# Mutating a minibinder against a bacterial HPt domain

A methionine sits at the tip of a helix, between a hydrophobic patch and a pair of acidic residues. It marks the site on the target, an HPt domain-containing protein from a BD1-7 clade bacterium, that an 84-residue minibinder is modelled to cover.

Target sequence: MTQPTVDDLALKELRAIMGEDFQLLVDTFVQDSQVRIESIKQAIEGLDAEALRVAAHSFKGSALNLSAGKLTELCRQLEQKGRDGTLEGAAQILMDIRTEYDAVRAHLRAE

Starting binder: SEEEEERREFAEALEFIIRKAEGNEPIDPKLFIALLRRLRKLAGGDEEIKREVEEIIELLRRNEDGDEVREEILERLRRIRRRQ

Predicted complex (target, then binder):
């Protein structure tokens, strides 16, 4: 089964809870995500597996809070690589993260 | 009434936040603070509840890793729920 970019039922609940403040939540997520993507890039370029684990773990948490399942899984994969002490394949997963993040952002903004 | 509707919205937001904190998922402090600020707004004129929510927000501000304060956050949120 193909994972959706965002769980629409969960997103509907979040919108109902946040009301007029929903876009503030989205803005927070977007701002933090940009920082976390840069941290992951720097960890890979610096060959720093622990920094990779930490940044990926944080991003995974944010993605989970927004019910962004595909992004969550990609972050989990990077977190595991950091835990394993390897950067092998991390650059490709980061590319996939950028693509999925763009889709998540567009989905959150469209509503 | 408007007062009953606001109480319903508060209860729904409170339950949502409790469910998020009860999960095994990492707590993202900035996103949780956004949720808690919404909860505080829904508290309306109840200054005691607003103060209690602000204390939870401050816990998250002081702790970069929200998971370290998960149990304290839950205890405080559940105490607020018991007062409803």
């Amino acid at each position: 089964m193909t994972q959706p970019t965002v769980d629409d039922l969960a997103l509907k609940e979040l919108r109902a809870i946040m009301g007029e403040d929903f876009q503030l939540l989205v803005d927070t997520f977007v701002q933090d995500s940009q920082v976390r993507i840069e941290s992951i890039k720097q960890a890979i370029e610096g060959l720093d597996a622990e920094a990779l684990r930490v940044a990926a773990h944080s991003f995974k948490g944010s993605a989970l809070n927004l019910s962004a399942g595909k992004l969550t899984e990609l972050c989990r994969q990077l977190e595991q690589k950091g835990r394993d002490g390897t950067l092998e394949g991390a650059a490709q997963i980061l590319m996939d993260i950028r693509t999925e993040y763009d889709a998540v952002r567009a989905h959150l903004r469209a509503e | 009434s408007e007062e009953e509707e606001e109480r319903r919205e508060f209860a729904e937001a409170l339950e949502f936040i409790i469910r998020k904190a009860e999960g095994n998922e990492p707590i993202d402090p900035k996103l949780f603070i956004a949720l808690l600020r919404r909860l505080r707004k829904l508290a309306g004129g109840d200054e005691e509840i607003k103060r209690e929510v602000e204390e939870i927000i401050e816990l998250l501000r002081r702790n970069e890793d929200g998971d370290e304060v998960r149990e304290e956050i839950l205890e405080r949120l559940r105490r607020i729920r018991r007062r409803q």

Every structure and every change in binding here comes from computation, not measurement. Each step mutates the parent, meaning the best binder so far, and its mutations are carried forward only where stated.

## Step 1: A13S and F16M

In binder helix 1, A13 rests on target I17, and F16 on target E13, L14 and I17. What happens with serine and methionine there?

Prediction: Binding is much weaker. S13 only grazes target I17 and M16 loses target E13, although new contacts appear elsewhere. Helix 1 probably covers its patch less well, but either mutation could be responsible.

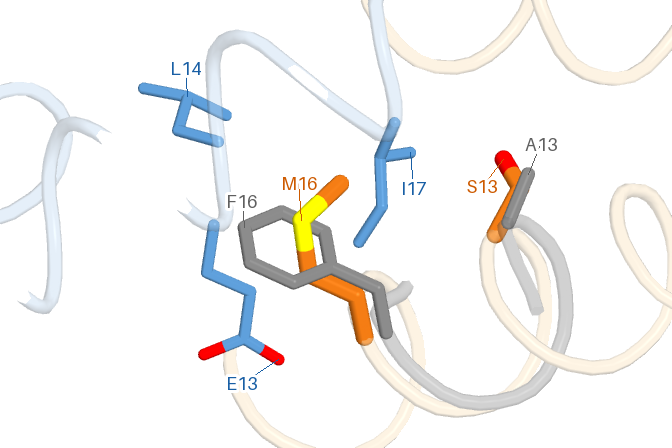
A13S and F16M beside target E13, L14 and I17, with old side chains gray, new ones orange and target residues blue. The close-ups each come from a single predicted structure, whose polar contacts are dashed; some don't hold up in repeat predictions, and the text doesn't count them.

## Step 2: L35F

L35, in binder helix 2, just brushes target L14 and M18. How does phenylalanine compare?

Prediction: The modelled interaction gets stronger, and L35F is kept. The ring lies against target M18, L25 and N65, apparently filling space that leucine leaves open. Binder E25 also gains a salt bridge to target K60.

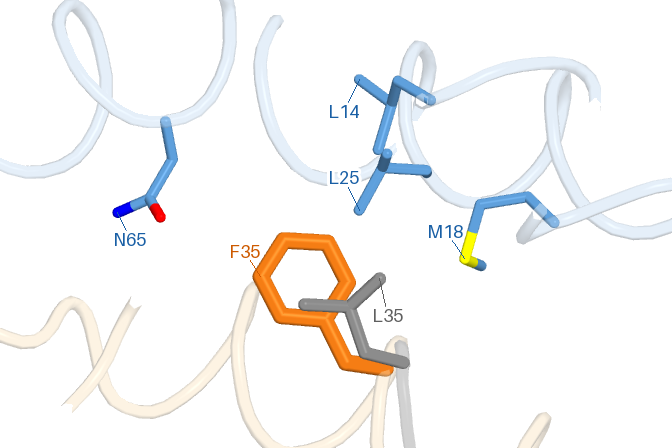
L35F with target L14, M18, L25 and N65.

## Step 3: F32I and R38G

Binder F32 grazes target N65. R38, also in helix 2, hydrogen-bonds to the backbone of target I17 and M18 and forms a salt bridge with target D21. What do isoleucine and glycine do?

Prediction: Binding is far weaker, and no reliable complex emerges. Glycine can make none of arginine's side-chain bonds, a plausible cause, though F32I may contribute.

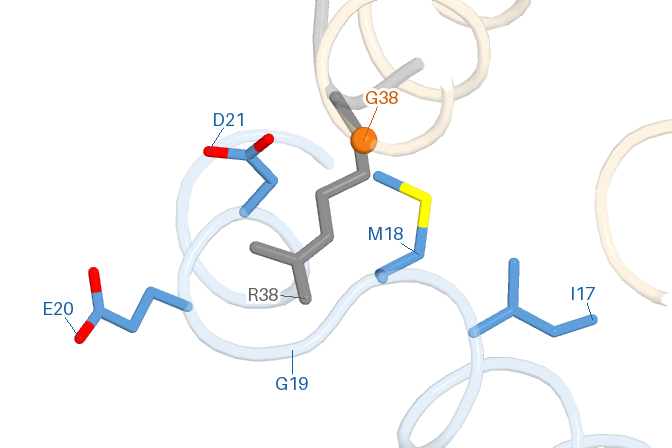
R38G beside target I17 through D21.

## Step 4: E25Q and A34V

Binder loop residue E25 pairs with target K60 and leans on target L64, while A34 in helix 2 hardly reaches target M18 and L25. What follows from glutamine and valine?

Prediction: Binding is about unchanged. Q25 keeps target L64 but loses the salt bridge, and V34 meets target L24, L25 and T28. The loss and gain may cancel, or both may be minor.

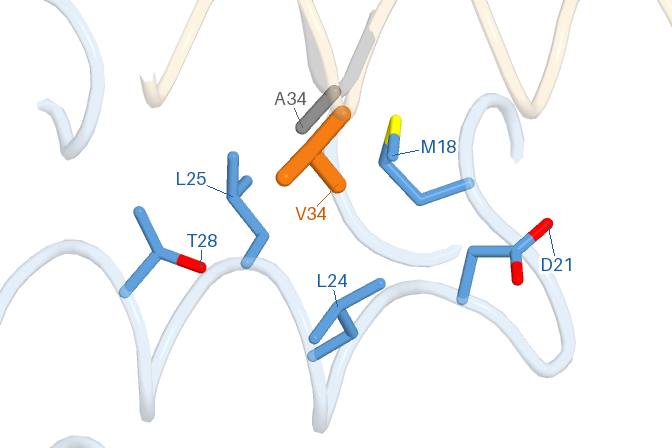
A34V near target L24, L25 and T28.

## Step 5: L31A and D67E

L31, in binder helix 2, nestles among target L25, T28, F29, S62 and L66. D67, in helix 4, hydrogen-bonds to target H57. How do alanine and glutamate fare?

Prediction: The modelled interaction gets weaker. A31 touches only target N65, and E67 loses the hydrogen bond. Vacating a largely hydrophobic pocket is the likelier cost, though the two effects are not separated.

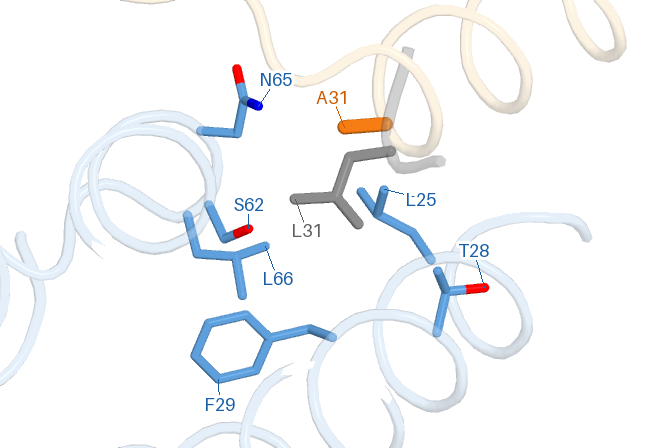
L31A among target L25, F29, S62, N65 and L66.

## Step 6: R38L

Binder R38 bonds to target D21 and the backbone of target I17 and M18. What if it alone changes, to leucine?

Prediction: Much weaker binding results, with the binder's placement uncertain. Leucine has neither a charge nor side-chain hydrogen-bond donors, which suggests that this acidic helix end needs more than hydrophobic contact.

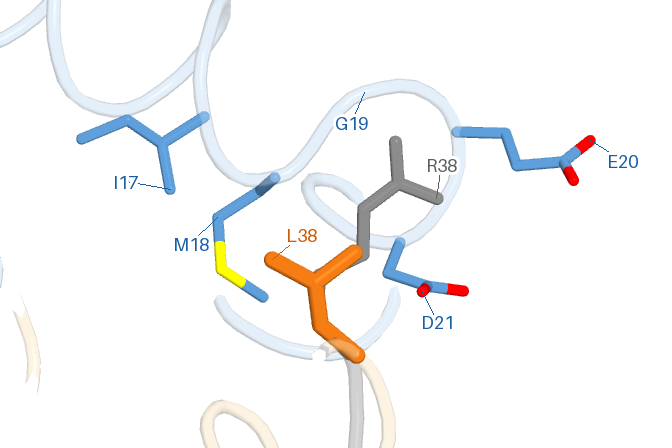
R38L beside target I17, M18 and D21.

## Step 7: E71P

E71, in binder helix 4, has no lasting contact with the target. What does proline do there?

Prediction: The modelled interaction stays much the same. P71 is also clear of the target, while binder L31 gains contact with target N65 and binder E25 loses its salt bridge. Proline can disrupt helices, but any disturbance here seems to matter little to the interface.

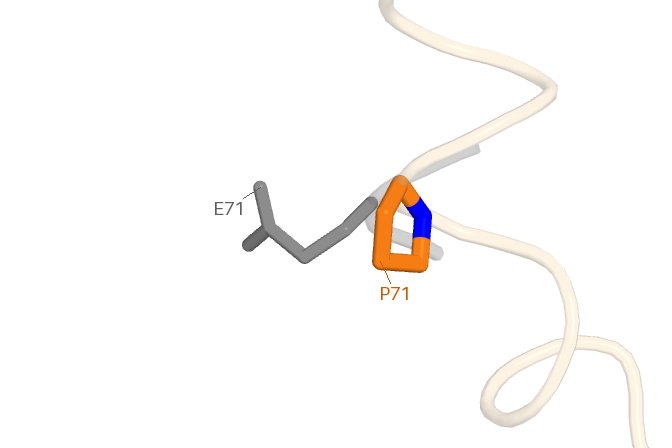
E71P, with no target residue near enough to draw.

## Step 8: E12F and D67A

E12, in binder helix 1, skims target I17, and binder D67 hydrogen-bonds to target H57. What comes of phenylalanine and alanine?

Prediction: Binding is weaker. F12 settles against target E13 and I17, while A67 loses touch with the target. Both steps that remove the bond to target H57 fare worse, hinting that it helps, but neither isolates it.

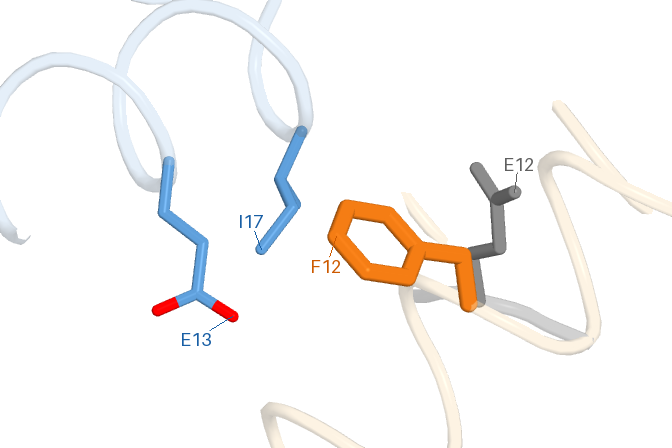
E12F with target E13 and I17.

## Step 9: F16W and R38Y

Binder F16 covers target E13, L14 and I17, and binder R38 holds target I17, M18 and D21. How do tryptophan and tyrosine compare?

Prediction: The modelled interaction gets far weaker, leaving no dependable arrangement. Tyrosine cannot replace arginine's positive charge, and tryptophan may be too bulky; either could explain the loss.

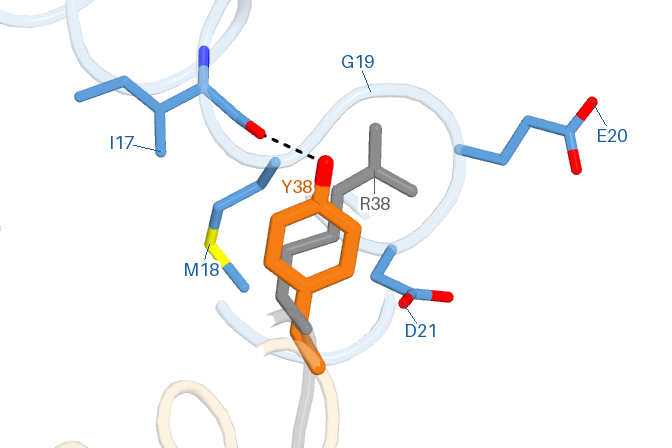
R38Y beside target I17 through D21.

## Step 10: F16M and L31F

Binder F16 lies on target E13, L14 and I17, and binder L31 fills the pocket by target L25 and F29. What about methionine and phenylalanine?

Prediction: Binding comes out weaker. M16 loses target E13, and binder R19 loses its salt bridge to that residue. F31 trades target L25 for N65. The missing ring at 16, an awkward fit at 31, or both may be responsible.

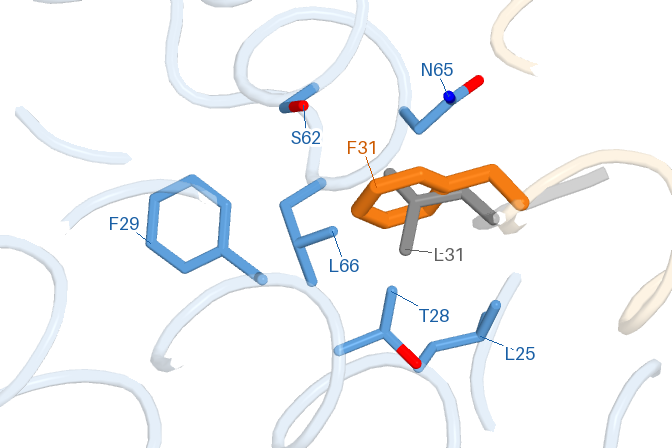
L31F among target L25, F29, S62, N65 and L66.

## Step 11: L31I and A34N

Binder L31 occupies that same pocket, and binder A34 lightly touches target M18 and L25. What do isoleucine and asparagine bring?

Prediction: Binding is stronger, and both mutations join the parent. I31 keeps most pocket contacts, exchanging target T28 for N65. N34 rests on target L25 and hydrogen-bonds to target T28. Together they plausibly suit a greasy pocket with a polar rim, even though binder E25 loses its salt bridge.

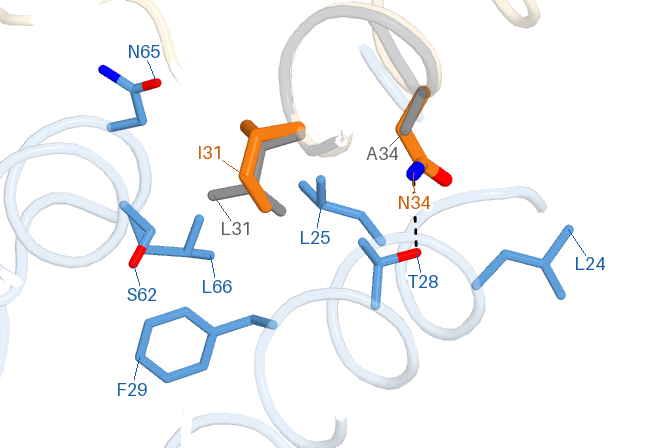
L31I and A34N with target L25, T28, F29 and N65.

## Step 12: E25M and F32W

Binder E25 now leans only on target L64, and binder F32 on target N65. What happens with methionine and tryptophan?

Prediction: The modelled interaction gets stronger, so both are carried forward. M25 spans target L64 and N65, and W32 hydrogen-bonds to the latter. Binder P26 gains target L64 and loses target H57. Broader packing and tryptophan's ring NH may each help.

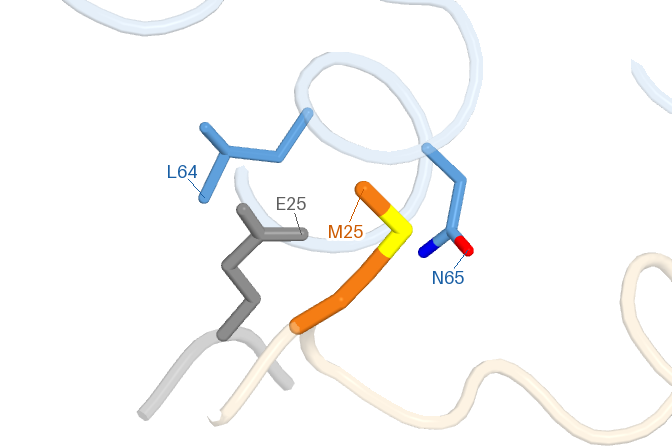
E25M beside target L64 and N65.

## Step 13: I31L and F35L

Binder I31 contacts target L25, S62 and N65, and binder F35 contacts target L14, M18 and L25. What if both return to leucine?

Prediction: There is little change in binding. L31 adds target T28, F29 and L66, while L35 only brushes target L14 and M18. One shift may offset the other, or the ring may matter less in this parent.

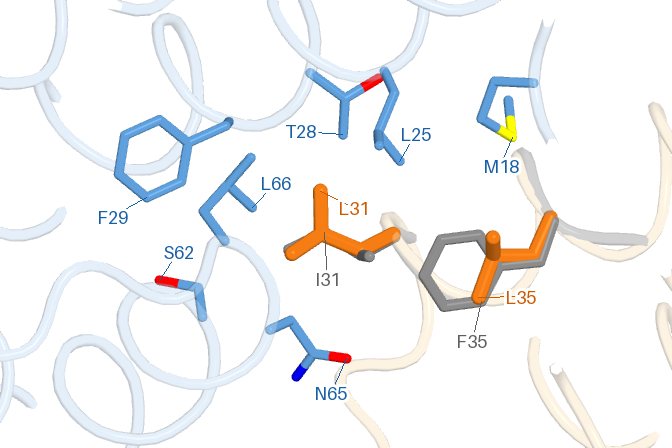
I31L and F35L with target M18, L25, F29 and L66.

## Step 14: R19E and N34Y

R19, in binder helix 1, forms a salt bridge with target E13, and binder N34 touches target L25 and bonds to target T28. How do glutamate and tyrosine fare?

Prediction: The pair gives weaker binding. E19 has no stable target contact, while Y34 keeps the hydrogen bond but moves from target L25 to L24. Reversing the charge opposite an acid is a likely cost, though tyrosine's bulk may add to it.

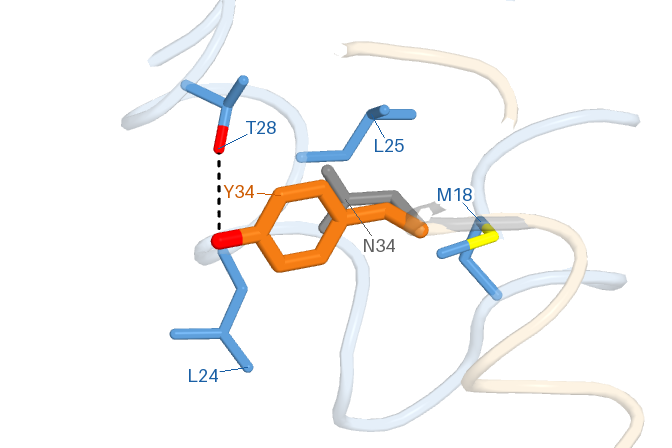
N34Y near target M18, L24, L25 and T28.

## Step 15: A13V

Binder A13 now scarcely reaches target I17. What does valine do?

Prediction: The modelled interaction holds roughly steady. V13 sits more fully against target I17, but that small addition apparently counts for little.

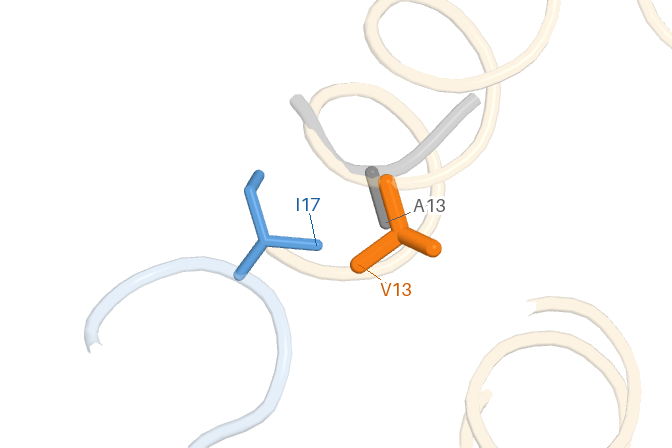
A13V beside target I17.

## Step 16: F16W and K20E

Binder F16 rests on target E13, L14 and I17, while K20, a turn along helix 1, has no persistent target contact. What follows from tryptophan and glutamate?

Prediction: Binding is much weaker, and the binder cannot be placed with confidence. Both F16W variants behave this way, suggesting crowding, but each has a second mutation, here a charge reversal near an acidic surface.

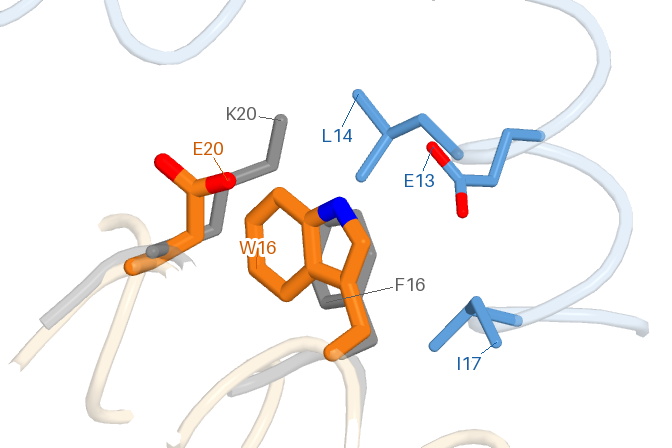
F16W and K20E, laid onto the parent's pose, with target E13, L14 and I17.

## Step 17: E12R and F16Y

Binder E12 grazes target I17, next to binder F16 on target E13, L14 and I17. How do arginine and tyrosine compare?

Prediction: Binding remains about level. R12 likewise only grazes target I17, and Y16 keeps phenylalanine's contacts, probably because it presents the same flat ring.

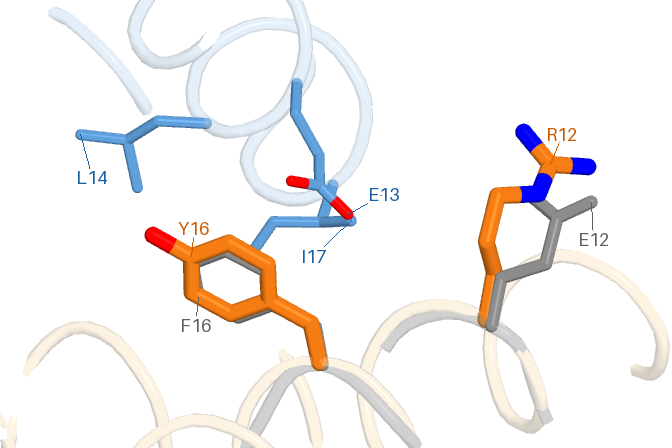
E12R and F16Y with target E13, L14 and I17.

## Step 18: F16R and P26K

Binder F16 covers target E13, L14 and I17. Binder loop residue P26 lies on target G61 and L64, its backbone hydrogen-bonded to target N65. What about arginine and lysine?

Prediction: The modelled interaction gets much weaker, with no trustworthy structure for the complex. Flexible, charged side chains probably suit these largely nonpolar spots poorly, and losing proline may loosen the loop. Neither mutation is tested alone.

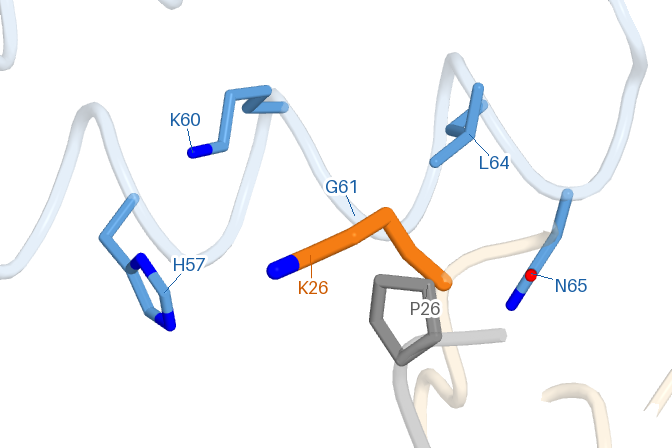
P26K near target H57, K60, G61, L64 and N65.

## Step 19: N34A and F35Y

Binder N34 touches target L25 and bonds to target T28, and binder F35 lies on target L14, M18 and L25. What do alanine and tyrosine do?

Prediction: Binding is essentially the same. A34 loses the hydrogen bond, while Y35 gives up target M18 and bonds to target N65. One polar contact may compensate for the other.

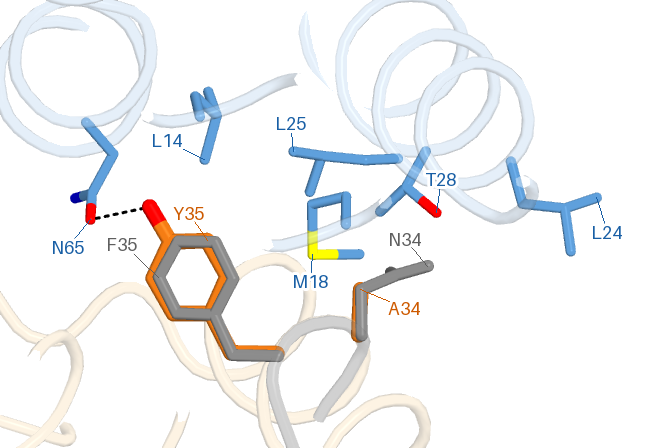
N34A and F35Y with target L14, M18, L25, T28 and N65.

## What does this target want from a binder?

The best design comes from step 12 and carries E25M, L31I, F32W, A34N and L35F. Its predicted binding is much stronger than the starting binder's, and its interface is modelled with confidence.

Final binder: SEEEEERREFAEALEFIIRKAEGNMPIDPKIWINFLRRLRKLAGGDEEIKREVEEIIELLRRNEDGDEVREEILERLRRIRRRQ

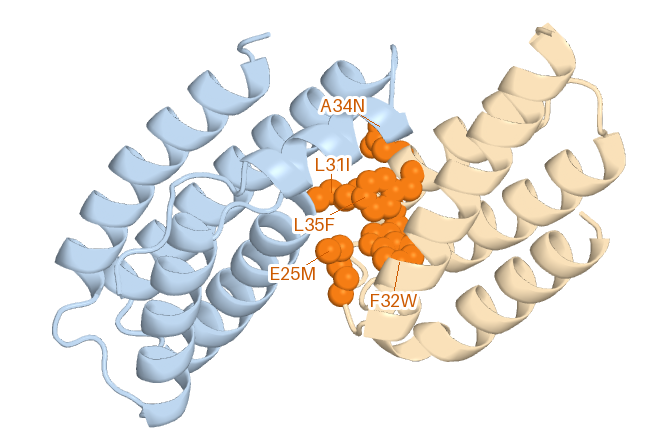
The final complex, with the target pale blue, the binder pale orange and side chains that differ from the start as orange spheres.

The predictions favor a hydrophobic center: phenylalanine or tyrosine at binder position 16 over target L14 and I17, isoleucine or leucine at 31 by target L25 and S62, and phenylalanine at 35 against target M18. Leucine and tyrosine at 35 each hold level when paired with another change.

Around that center they favor matched polar groups, most clearly binder R38 at the helix end by target M18 and D21. The best model also pairs binder R19 with target E13, D28 with target R36, K30 with target D32, and K41 with target E20 and D21. Binder N34 and W32 hydrogen-bond to target T28 and N65, and binder M25 and P26 cover target L64, though their individual contributions are unresolved.

The predictions argue most directly against replacing binder R38. On the evidence of paired mutations, they also disfavor methionine, tryptophan or arginine at binder position 16, alanine or phenylalanine at 31, glutamate at 19 or 20, lysine at 26, and replacing D67.